# Substitutions in a minibinder against Burkholderiales FliJ

Target, the flagellar protein FliJ from Burkholderiales: MVKSQLQTLIELAESELDVATKSLGRAVKAKDDADAQLTMLVQYRSDYEDKLQNHAQRGLNVAQFANFQAFIGKLDQAIEGQKKIIVDAEYRVKSATLHWQECEKKRLSYQVLIDKNQRQAQLKEAKRDQKQTDELATRTLFYKR

Starting design, a 77-residue minibinder: MDKREEIIEIDRKIDKVLLKLFKINMKILDIIGSGGGSSEEEEELEELFKELRRRNKKFDKLKKIMKRLRREIKKER

The two are predicted to dock like this:
Amino acid sequence: MVKSQLQTLIELAESELDVATKSLGRAVKAKDDADAQLTMLVQYRSDYEDKLQNHAQRGLNVAQFANFQAFIGKLDQAIEGQKKIIVDAEYRVKSATLHWQECEKKRLSYQVLIDKNQRQAQLKEAKRDQKQTDELATRTLFYKR
Amino acid sequence: MDKREEIIEIDRKIDKVLLKLFKINMKILDIIGSGGGSSEEEEELEELFKELRRRNKKFDKLKKIMKRLRREIKKER
């Protein structure tokens, strides 16, 4: 079957939409993973701080306590870094959503034209069938006996 | 490598090192809290502190790389 130019265009638009859909899905997954990582880091900090405070009550020496307190600083650094990762991930979801919307809009525009062409072809076929039926009816009536 | 892809990779490495540091620190606290002081516990503590120093050094290196990368992205605005 020979493909029309319009059929080629909608197939390309459908392919671009599929790529955009998968890209959006990856962006959403990355955002969800980034959120989960922040939750885990906050929990690590909480668990660690609680454990450290329990041992401080039992008499950690000053050097031991200072070393363990410094690790809370590293957890805080990781938490702040993760918040920046989340901001980036949010931006990527928003960007992928807009791109997806552009691809869908393009696909819909071609689909509208295809539907219009199909309706026009159906109307022409109905007119042709009615004309043929009318010609057969006239011919039959003319030649009756 | 794209700088944003590099940031993601460096962040993954930082998270791995941080998890190892967390586990090492928790083990050290558990051993100290038990109060046993056995020679086996002291040998384990020595190895844990050695690994702690190594992992802290790697964490610091990765954080320096991340700081540089984020500074470079701001300049590209």

The site was a long helical surface of FliJ. Its middle held the aromatic residues Y44, Y48 and F71, with K51 and K74 alongside. H55, R58 and Q64 lay toward one end, and Q37, Q82, I85 and R92 toward the other. The binder laid its first helix along this surface, while its second helix reached the target's K74.

All structures and outcomes here were model predictions, and experiments might show something different. Each variant was made from the best design so far, the incumbent, and compared with it.

## L29I and D60E

Scoring L29I with D60E suggested much poorer binding. In the first helix, the binder's L29 had nestled among the target's Y48, K51, L52, H55 and F68, while D60 in the second formed a salt bridge with the target's K74. The variant could not be placed with confidence. Both substitutions kept their chemistry but altered shape or reach, and either could have been responsible.

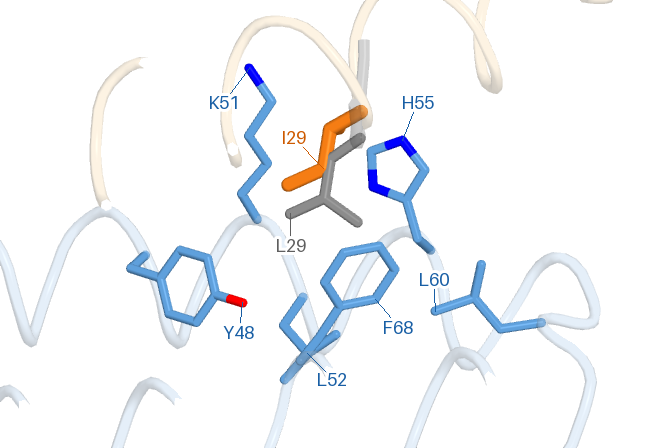
L29I overlaid on the incumbent's pose, with the old side chain gray, the new one orange, and target residues including Y48, K51, L52 and H55 blue. These views use one predicted model apiece and draw its polar contacts as dashes; only those that persist from model to model count as bonds in the text.

## F22N

Under F22N, predicted affinity fell sharply. The binder's F22 had rested against the target's Y44 and F71, and with asparagine there no reliable pose emerged. A small polar amide was probably a poor replacement for a broad hydrophobic ring between two aromatic residues.

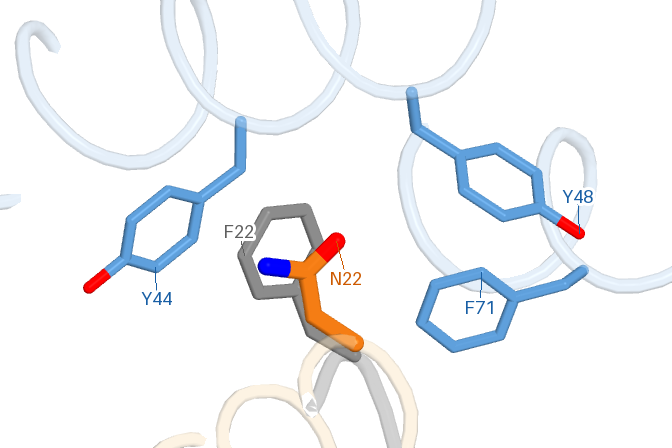
F22N overlaid on the incumbent's pose, beside the target's Y44, Y48 and F71.

## L19M

The computed outcome of L19M was a strongly destabilized complex. The binder's L19 had packed against the target's Y44, and the variant had no dependable docking arrangement. Methionine is also hydrophobic, though longer and more flexible, and that lone contact did not explain so large a loss.

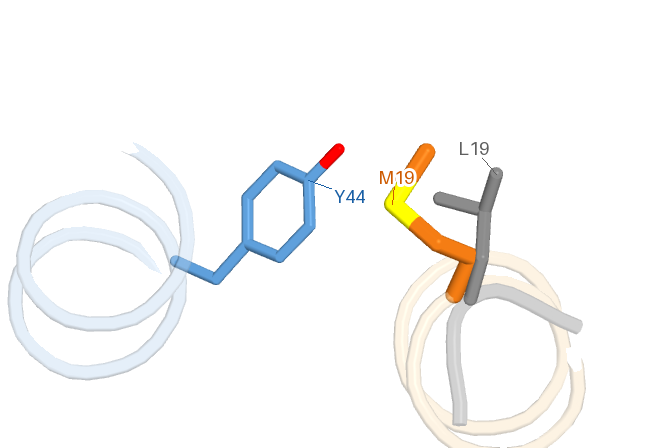
L19M overlaid on the incumbent's pose, next to the target's Y44.

## N25V

Introduced into the incumbent, N25V produced a large loss in predicted binding. The binder's N25 had touched the target's Y48 and F71. Valine kept both and added F68, while the binder's I32 lost its own contact with F68. Despite the aromatic surroundings, a hydrophobic side chain did not help, perhaps because valine branches close to the backbone and lacks asparagine's amide.

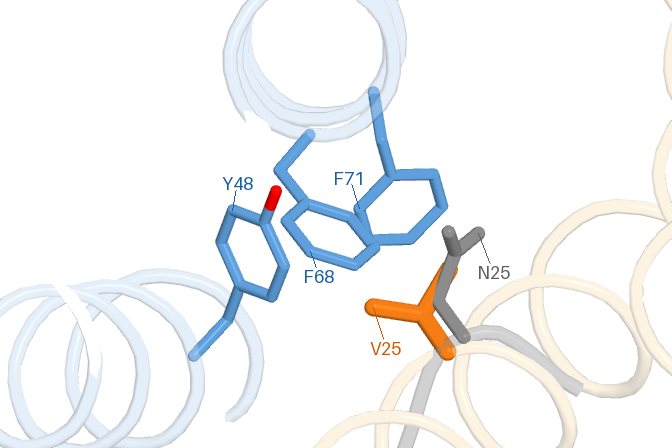
N25V among the target's Y48, F68 and F71.

## D30L

Scoring D30L suggested poorer binding. The binder's D30 had formed a salt bridge with the target's K51, whereas leucine found no lasting partner. Giving up a charge pair with no packing in return was the likely cost.

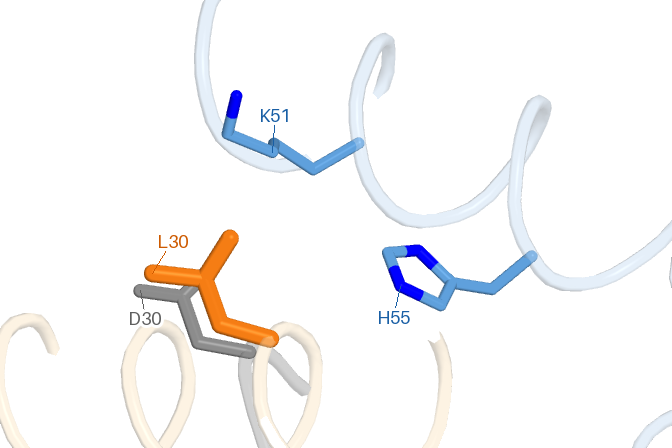
D30L near the target's K51 and H55.

## G33N and D60T

Under G33N and D60T, expected affinity dropped steeply. The binder's G33, at the end of the first helix, had only grazed the target's H55 and R58, and D60 had paired with the target's K74. No trustworthy pose remained. Asparagine added bulk and threonine removed a charge, but their effects could not be separated.

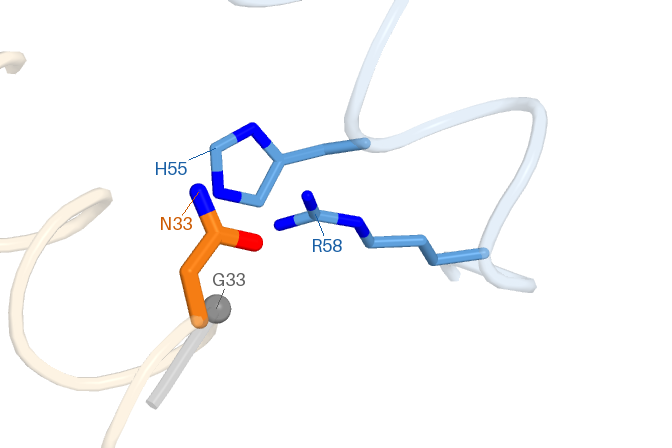
G33N overlaid on the incumbent's pose, near the target's H55 and R58.

## I7T and L29A

Together, I7T and L29A greatly destabilized the modelled complex, leaving its pose uncertain. The binder's I7 had only brushed the target's I85, whereas L29 had filled the space bordered by the target's Y48, K51, L52, H55 and F68. Alanine could fill little of it, making L29A the likelier cause, although it was not tested alone.

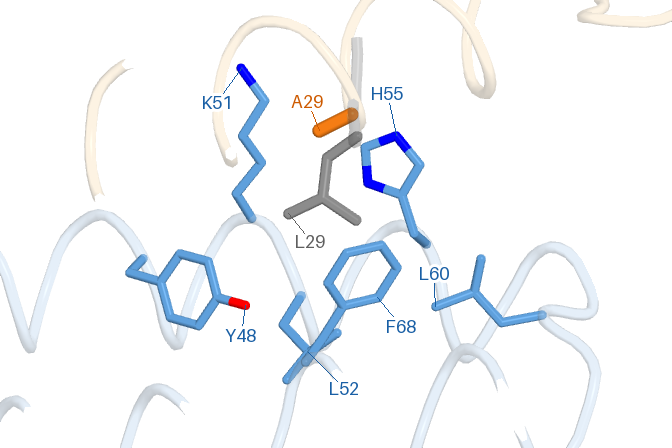
L29A overlaid on the incumbent's pose, facing the target's Y48, K51, L52, H55 and F68.

## L29N

On its own, L29N produced a large loss in predicted binding, with no convincing placement on the target. Asparagine resembles leucine in outline but is polar. Burying its amide against the target's Y48, L52 and F68 would probably be costly, which suggested that binder position 29 needed a hydrophobic side chain.

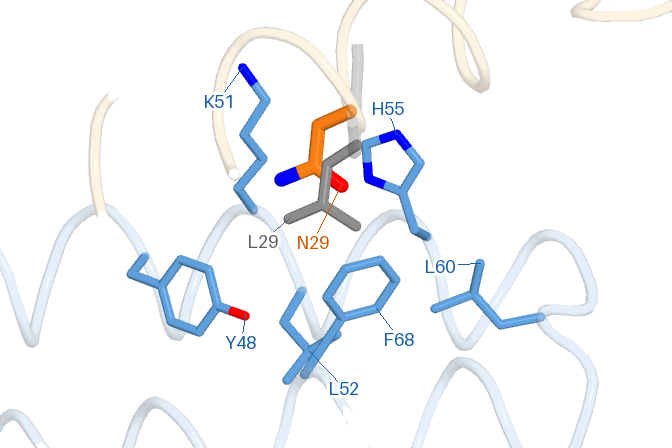
L29N overlaid on the incumbent's pose, with the target's Y48, K51, L52, H55 and F68.

## N56Y

Scoring N56Y pointed to far poorer binding. The binder's N56, in the second helix, had lain against the target's K74, and the tyrosine variant did not dock reliably. An aromatic ring can pack well along a lysine, but there may have been too little room here.

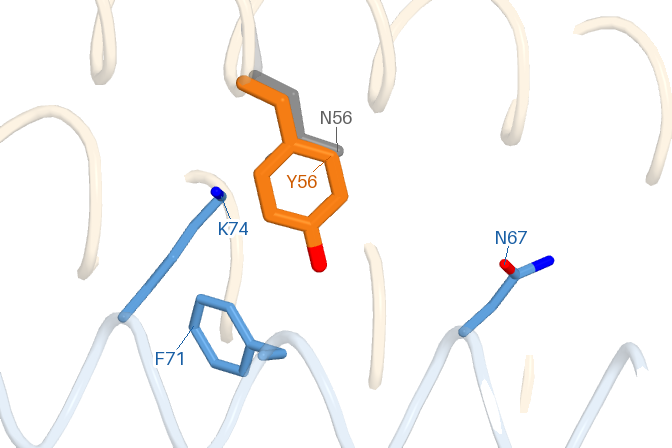
N56Y overlaid on the incumbent's pose, near the target's N67, F71 and K74.

## N25W

Under N25W, computed affinity went down heavily, and the binding geometry became uncertain. The binder's compact N25 had fitted against the target's Y48 and F71, where tryptophan was probably too bulky. None of the substitutions up to this point was kept.

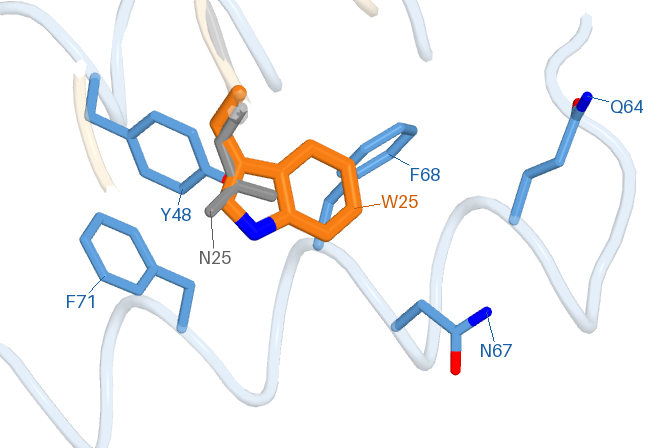
N25W overlaid on the incumbent's pose, among the target's Y48, Q64, N67, F68 and F71.

## I32E

The predicted outcome of I32E was a more stable complex, and this variant became the incumbent. The binder's I32, near the end of the first helix, had packed against the target's F68. Glutamate instead lay against the target's H55 and Q64, with a hydrogen bond to Q64 and a backbone hydrogen bond to R58.

Other contacts shifted too. The binder's N25 gained a hydrogen bond to the target's N67, and F22 and M26 reached the target's D47. Meanwhile the binder's L18 and I28 left the target's F71 and F68, respectively, and L29 lost its backbone bond to H55. The gain may have come as much from removing a β-branched residue and letting the helix resettle as from the new polar contacts.

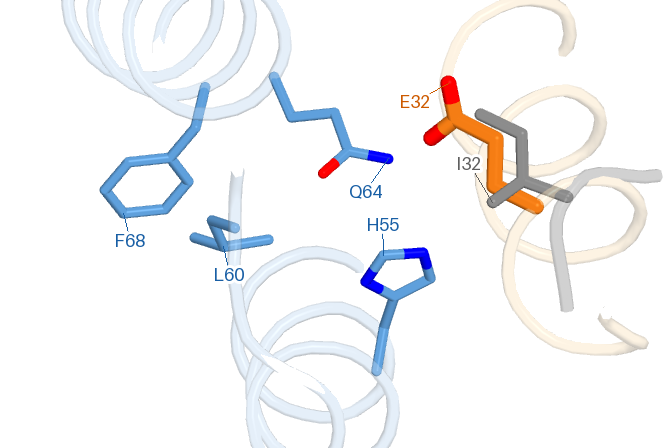
I32E beside the target's H55, L60, Q64 and F68.

## L29F

Introduced into the new incumbent, L29F produced a loss in predicted binding. Phenylalanine kept leucine's contacts with the target's Y48, K51, L52 and H55 and added F68. However, the binder's D60 lost its salt bridge to the target's K74, and N25 lost contact with the target's F71. The larger ring seemed to fit only by disturbing the interface elsewhere.

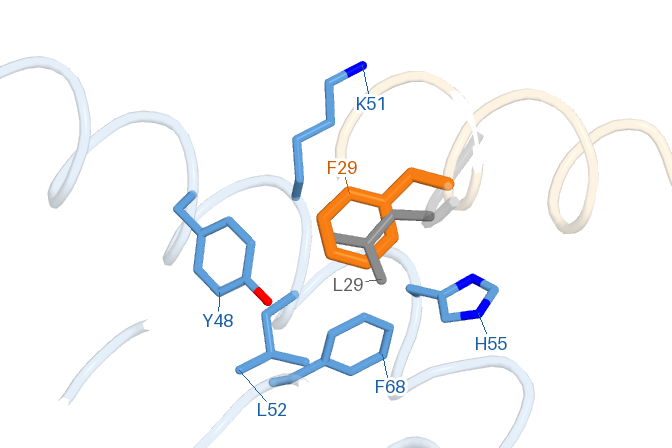
L29F among the target's Y48, K51, L52, H55 and F68.

## F22I

Scoring F22I suggested much weaker binding. Isoleucine still touched the target's Y44 and F71, exchanging D47 for L75. The binder's N25 lost its hydrogen bond to the target's N67, and L29 traded the target's L52 for F68. Taken with F22N, this implied that position 22 needed the size or flat face of a ring as well as hydrophobicity.

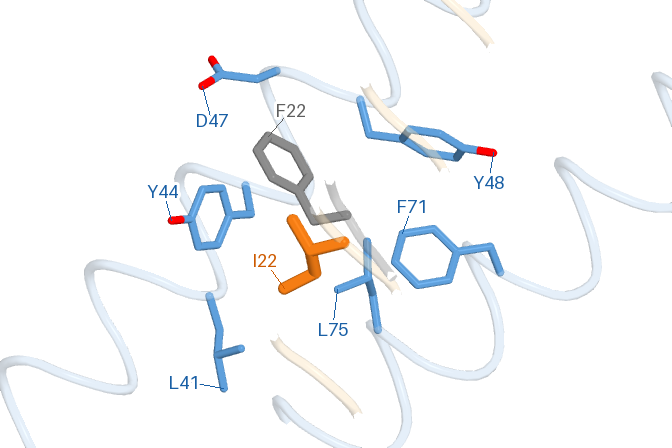
F22I with the target's Y44, D47, Y48, F71 and L75.

## E32R and K63L

Under E32R and K63L, predicted affinity held about steady, and neither was kept. Arginine made only glancing contact with the target's Q64, giving up glutamate's hydrogen bonds. In the second helix, leucine scarcely reached the target's Q77, against which K63 had packed. The binder's L18 regained the target's F71, and R70 bonded to the backbone of the target's G81. Either the lost contacts mattered little or the changes offset each other.

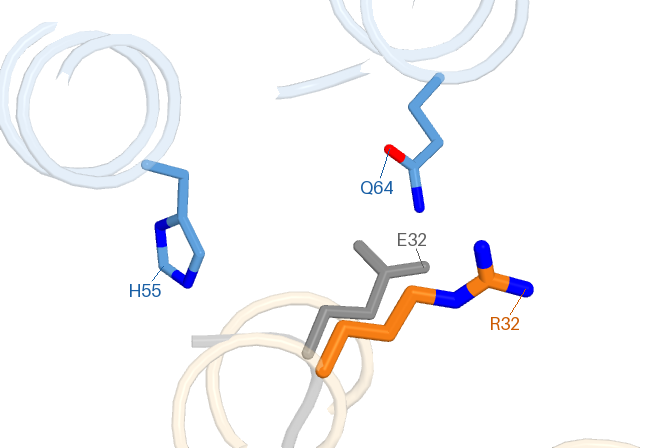
E32R near the target's H55 and Q64.

## D15N

D15N was predicted to stabilize the complex and was carried forward alongside I32E. In the incumbent, the binder's D15 had only skimmed the target's Q37, L41 and Q82, whereas asparagine packed against Q37. None of these neighbors offered a positive charge, so a neutral amide of similar size was probably easier to shield from water than a carboxylate.

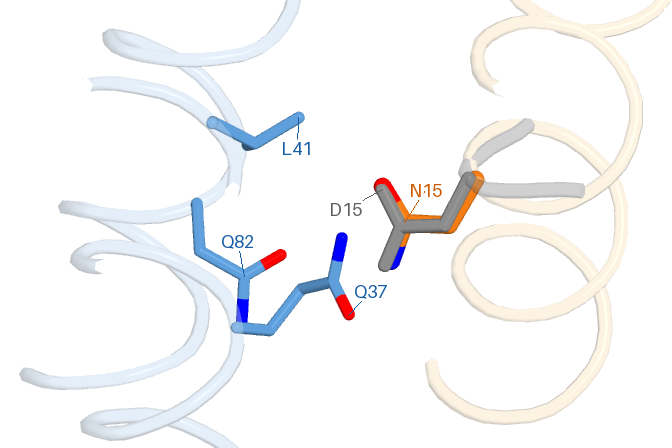
D15N beside the target's Q37, L41 and Q82.

## R4L and N25D

Introduced together, R4L and N25D produced a large loss in modelled binding. Leucine removed the like-charge pairing of the binder's R4 with the target's R92 and packed against D88 and R92. Aspartate kept the target's Y48 and the hydrogen bond to N67 but lost F71. A charge pressed against aromatic residues was a plausible cause, though R4L could have contributed.

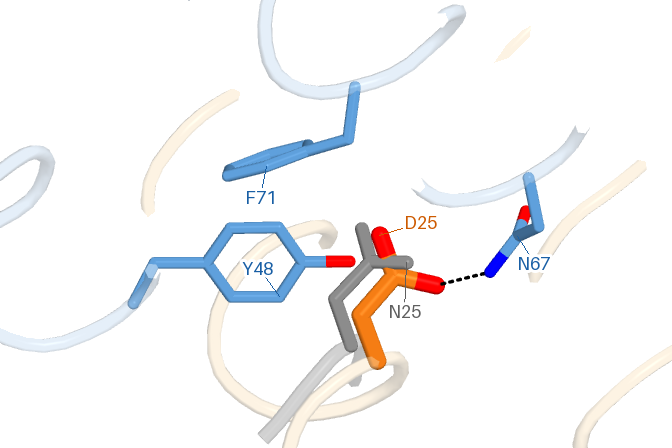
N25D with the target's Y48, N67 and F71.

## D11N and L18I

Scoring D11N with L18I suggested better binding, and both joined the incumbent. The binder's N11 kept aspartate's packing against the target's I85 and added a hydrogen bond to Q82. I18 kept leucine's contacts with the target's L41, K74 and L75 and added Y44 and A78.

Elsewhere, the binder's N15 also bonded to the target's Q82, R4 formed a salt bridge with the target's D88, and F22 reached the target's Y48. A second neutral amide and broader hydrophobic packing were both plausible benefits, but neither substitution was tested alone.

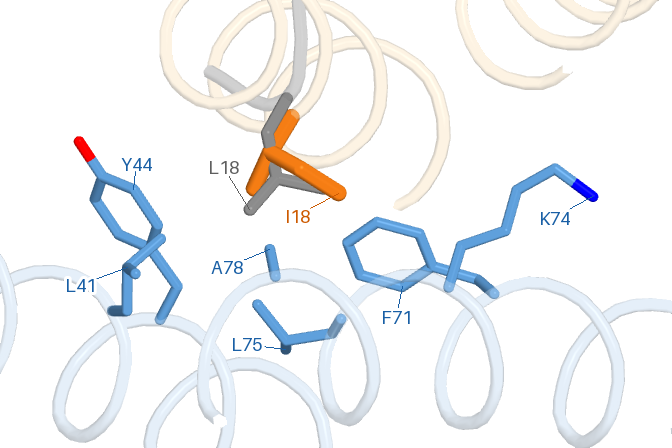
L18I among the target's L41, Y44, K74, L75 and A78.

## L52V

Under L52V, expected affinity was essentially unchanged, and the incumbent stayed. At binder position 52, in the second helix, leucine and valine alike made only marginal contact with the target's N67. New contacts from the binder's F49 to the target's N67 and from R70 to the target's D88 brought no net gain. The position appeared peripheral.

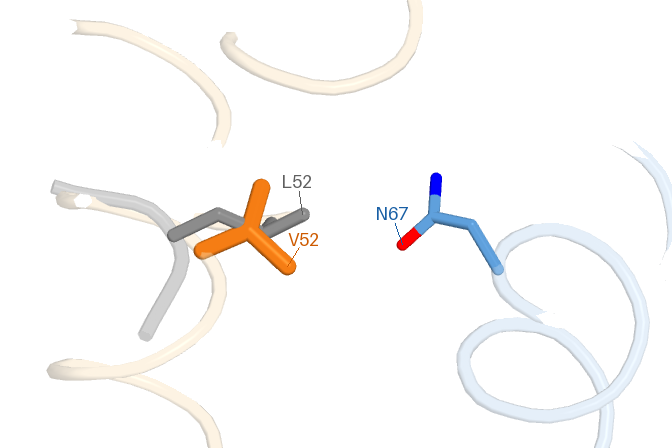
The binder's L52V near the target's N67.

## E32L

The computed outcome of E32L was a complex of about the same stability, so glutamate stayed. Leucine gave up the hydrogen bond to the target's Q64 and packed against F68, as did the binder's I28 and L29. The binder's N25 lost its bond to the target's N67, and I18 lost the target's L41 and Y44. Hydrophobic packing could apparently stand in for polar contacts here, so the earlier gain over isoleucine was unlikely to rest on charge alone.

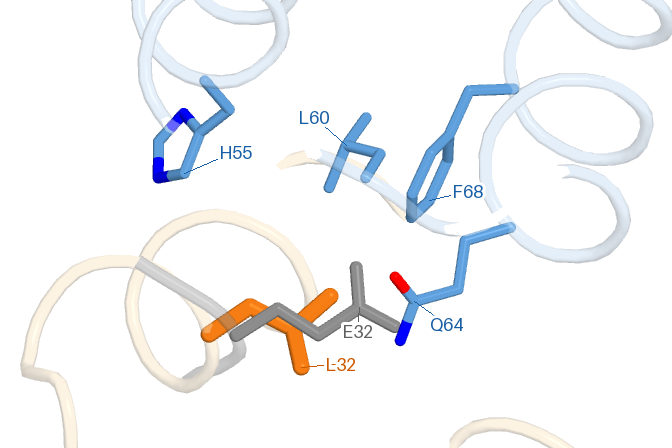
E32L beside the target's H55, L60, Q64 and F68.

## The final design

The best design carried D11N, D15N, L18I and I32E. It was predicted to bind far better than the starting design, with a confidently modelled interface.

Final sequence: MDKREEIIEINRKINKVILKLFKINMKILDIEGSGGGSSEEEEELEELFKELRRRNKKFDKLKKIMKRLRREIKKER

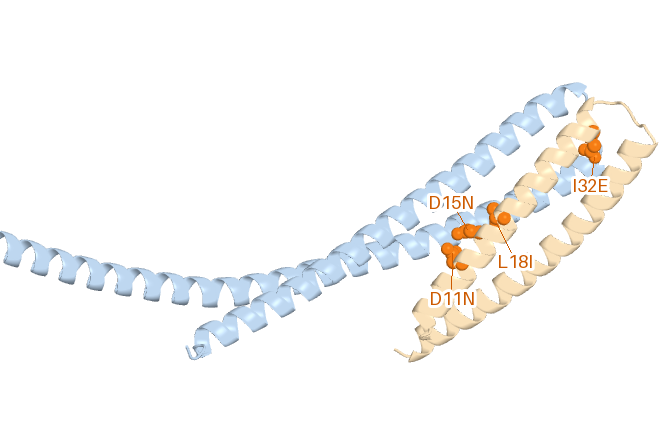
The final complex, with the target pale blue, the binder pale orange, and the side chains that differ from the start as orange spheres.

## What the predictions favored at this site

The predictions favored a closely fitted first helix. Its center called for phenylalanine at binder position 22, against the target's Y44, Y48 and F71, and leucine at 29, against Y48, K51, L52 and H55. Between them, position 25 did best with asparagine, compact and neutral, bonding to the target's N67. Leucine at 19 and asparagine at 56 were worth keeping, as was the salt bridge from the binder's D30 to the target's K51. The binder's D60 paired with the target's K74, although it was never changed alone.

The gains lay to either side of that center. Near the target's Q37 and Q82, the predictions preferred a neutral amide at binder position 15, and asparagine at 11 combined with isoleucine at 18. Position 32 did better with glutamate than with isoleucine, yet accepted leucine and, alongside K63L, arginine.

The changes to avoid were polar side chains at 22 or 29, a smaller aliphatic one at 22, and extra bulk at 25, 29 or 56. Even apparently mild exchanges such as L19M and N25V carried large predicted losses.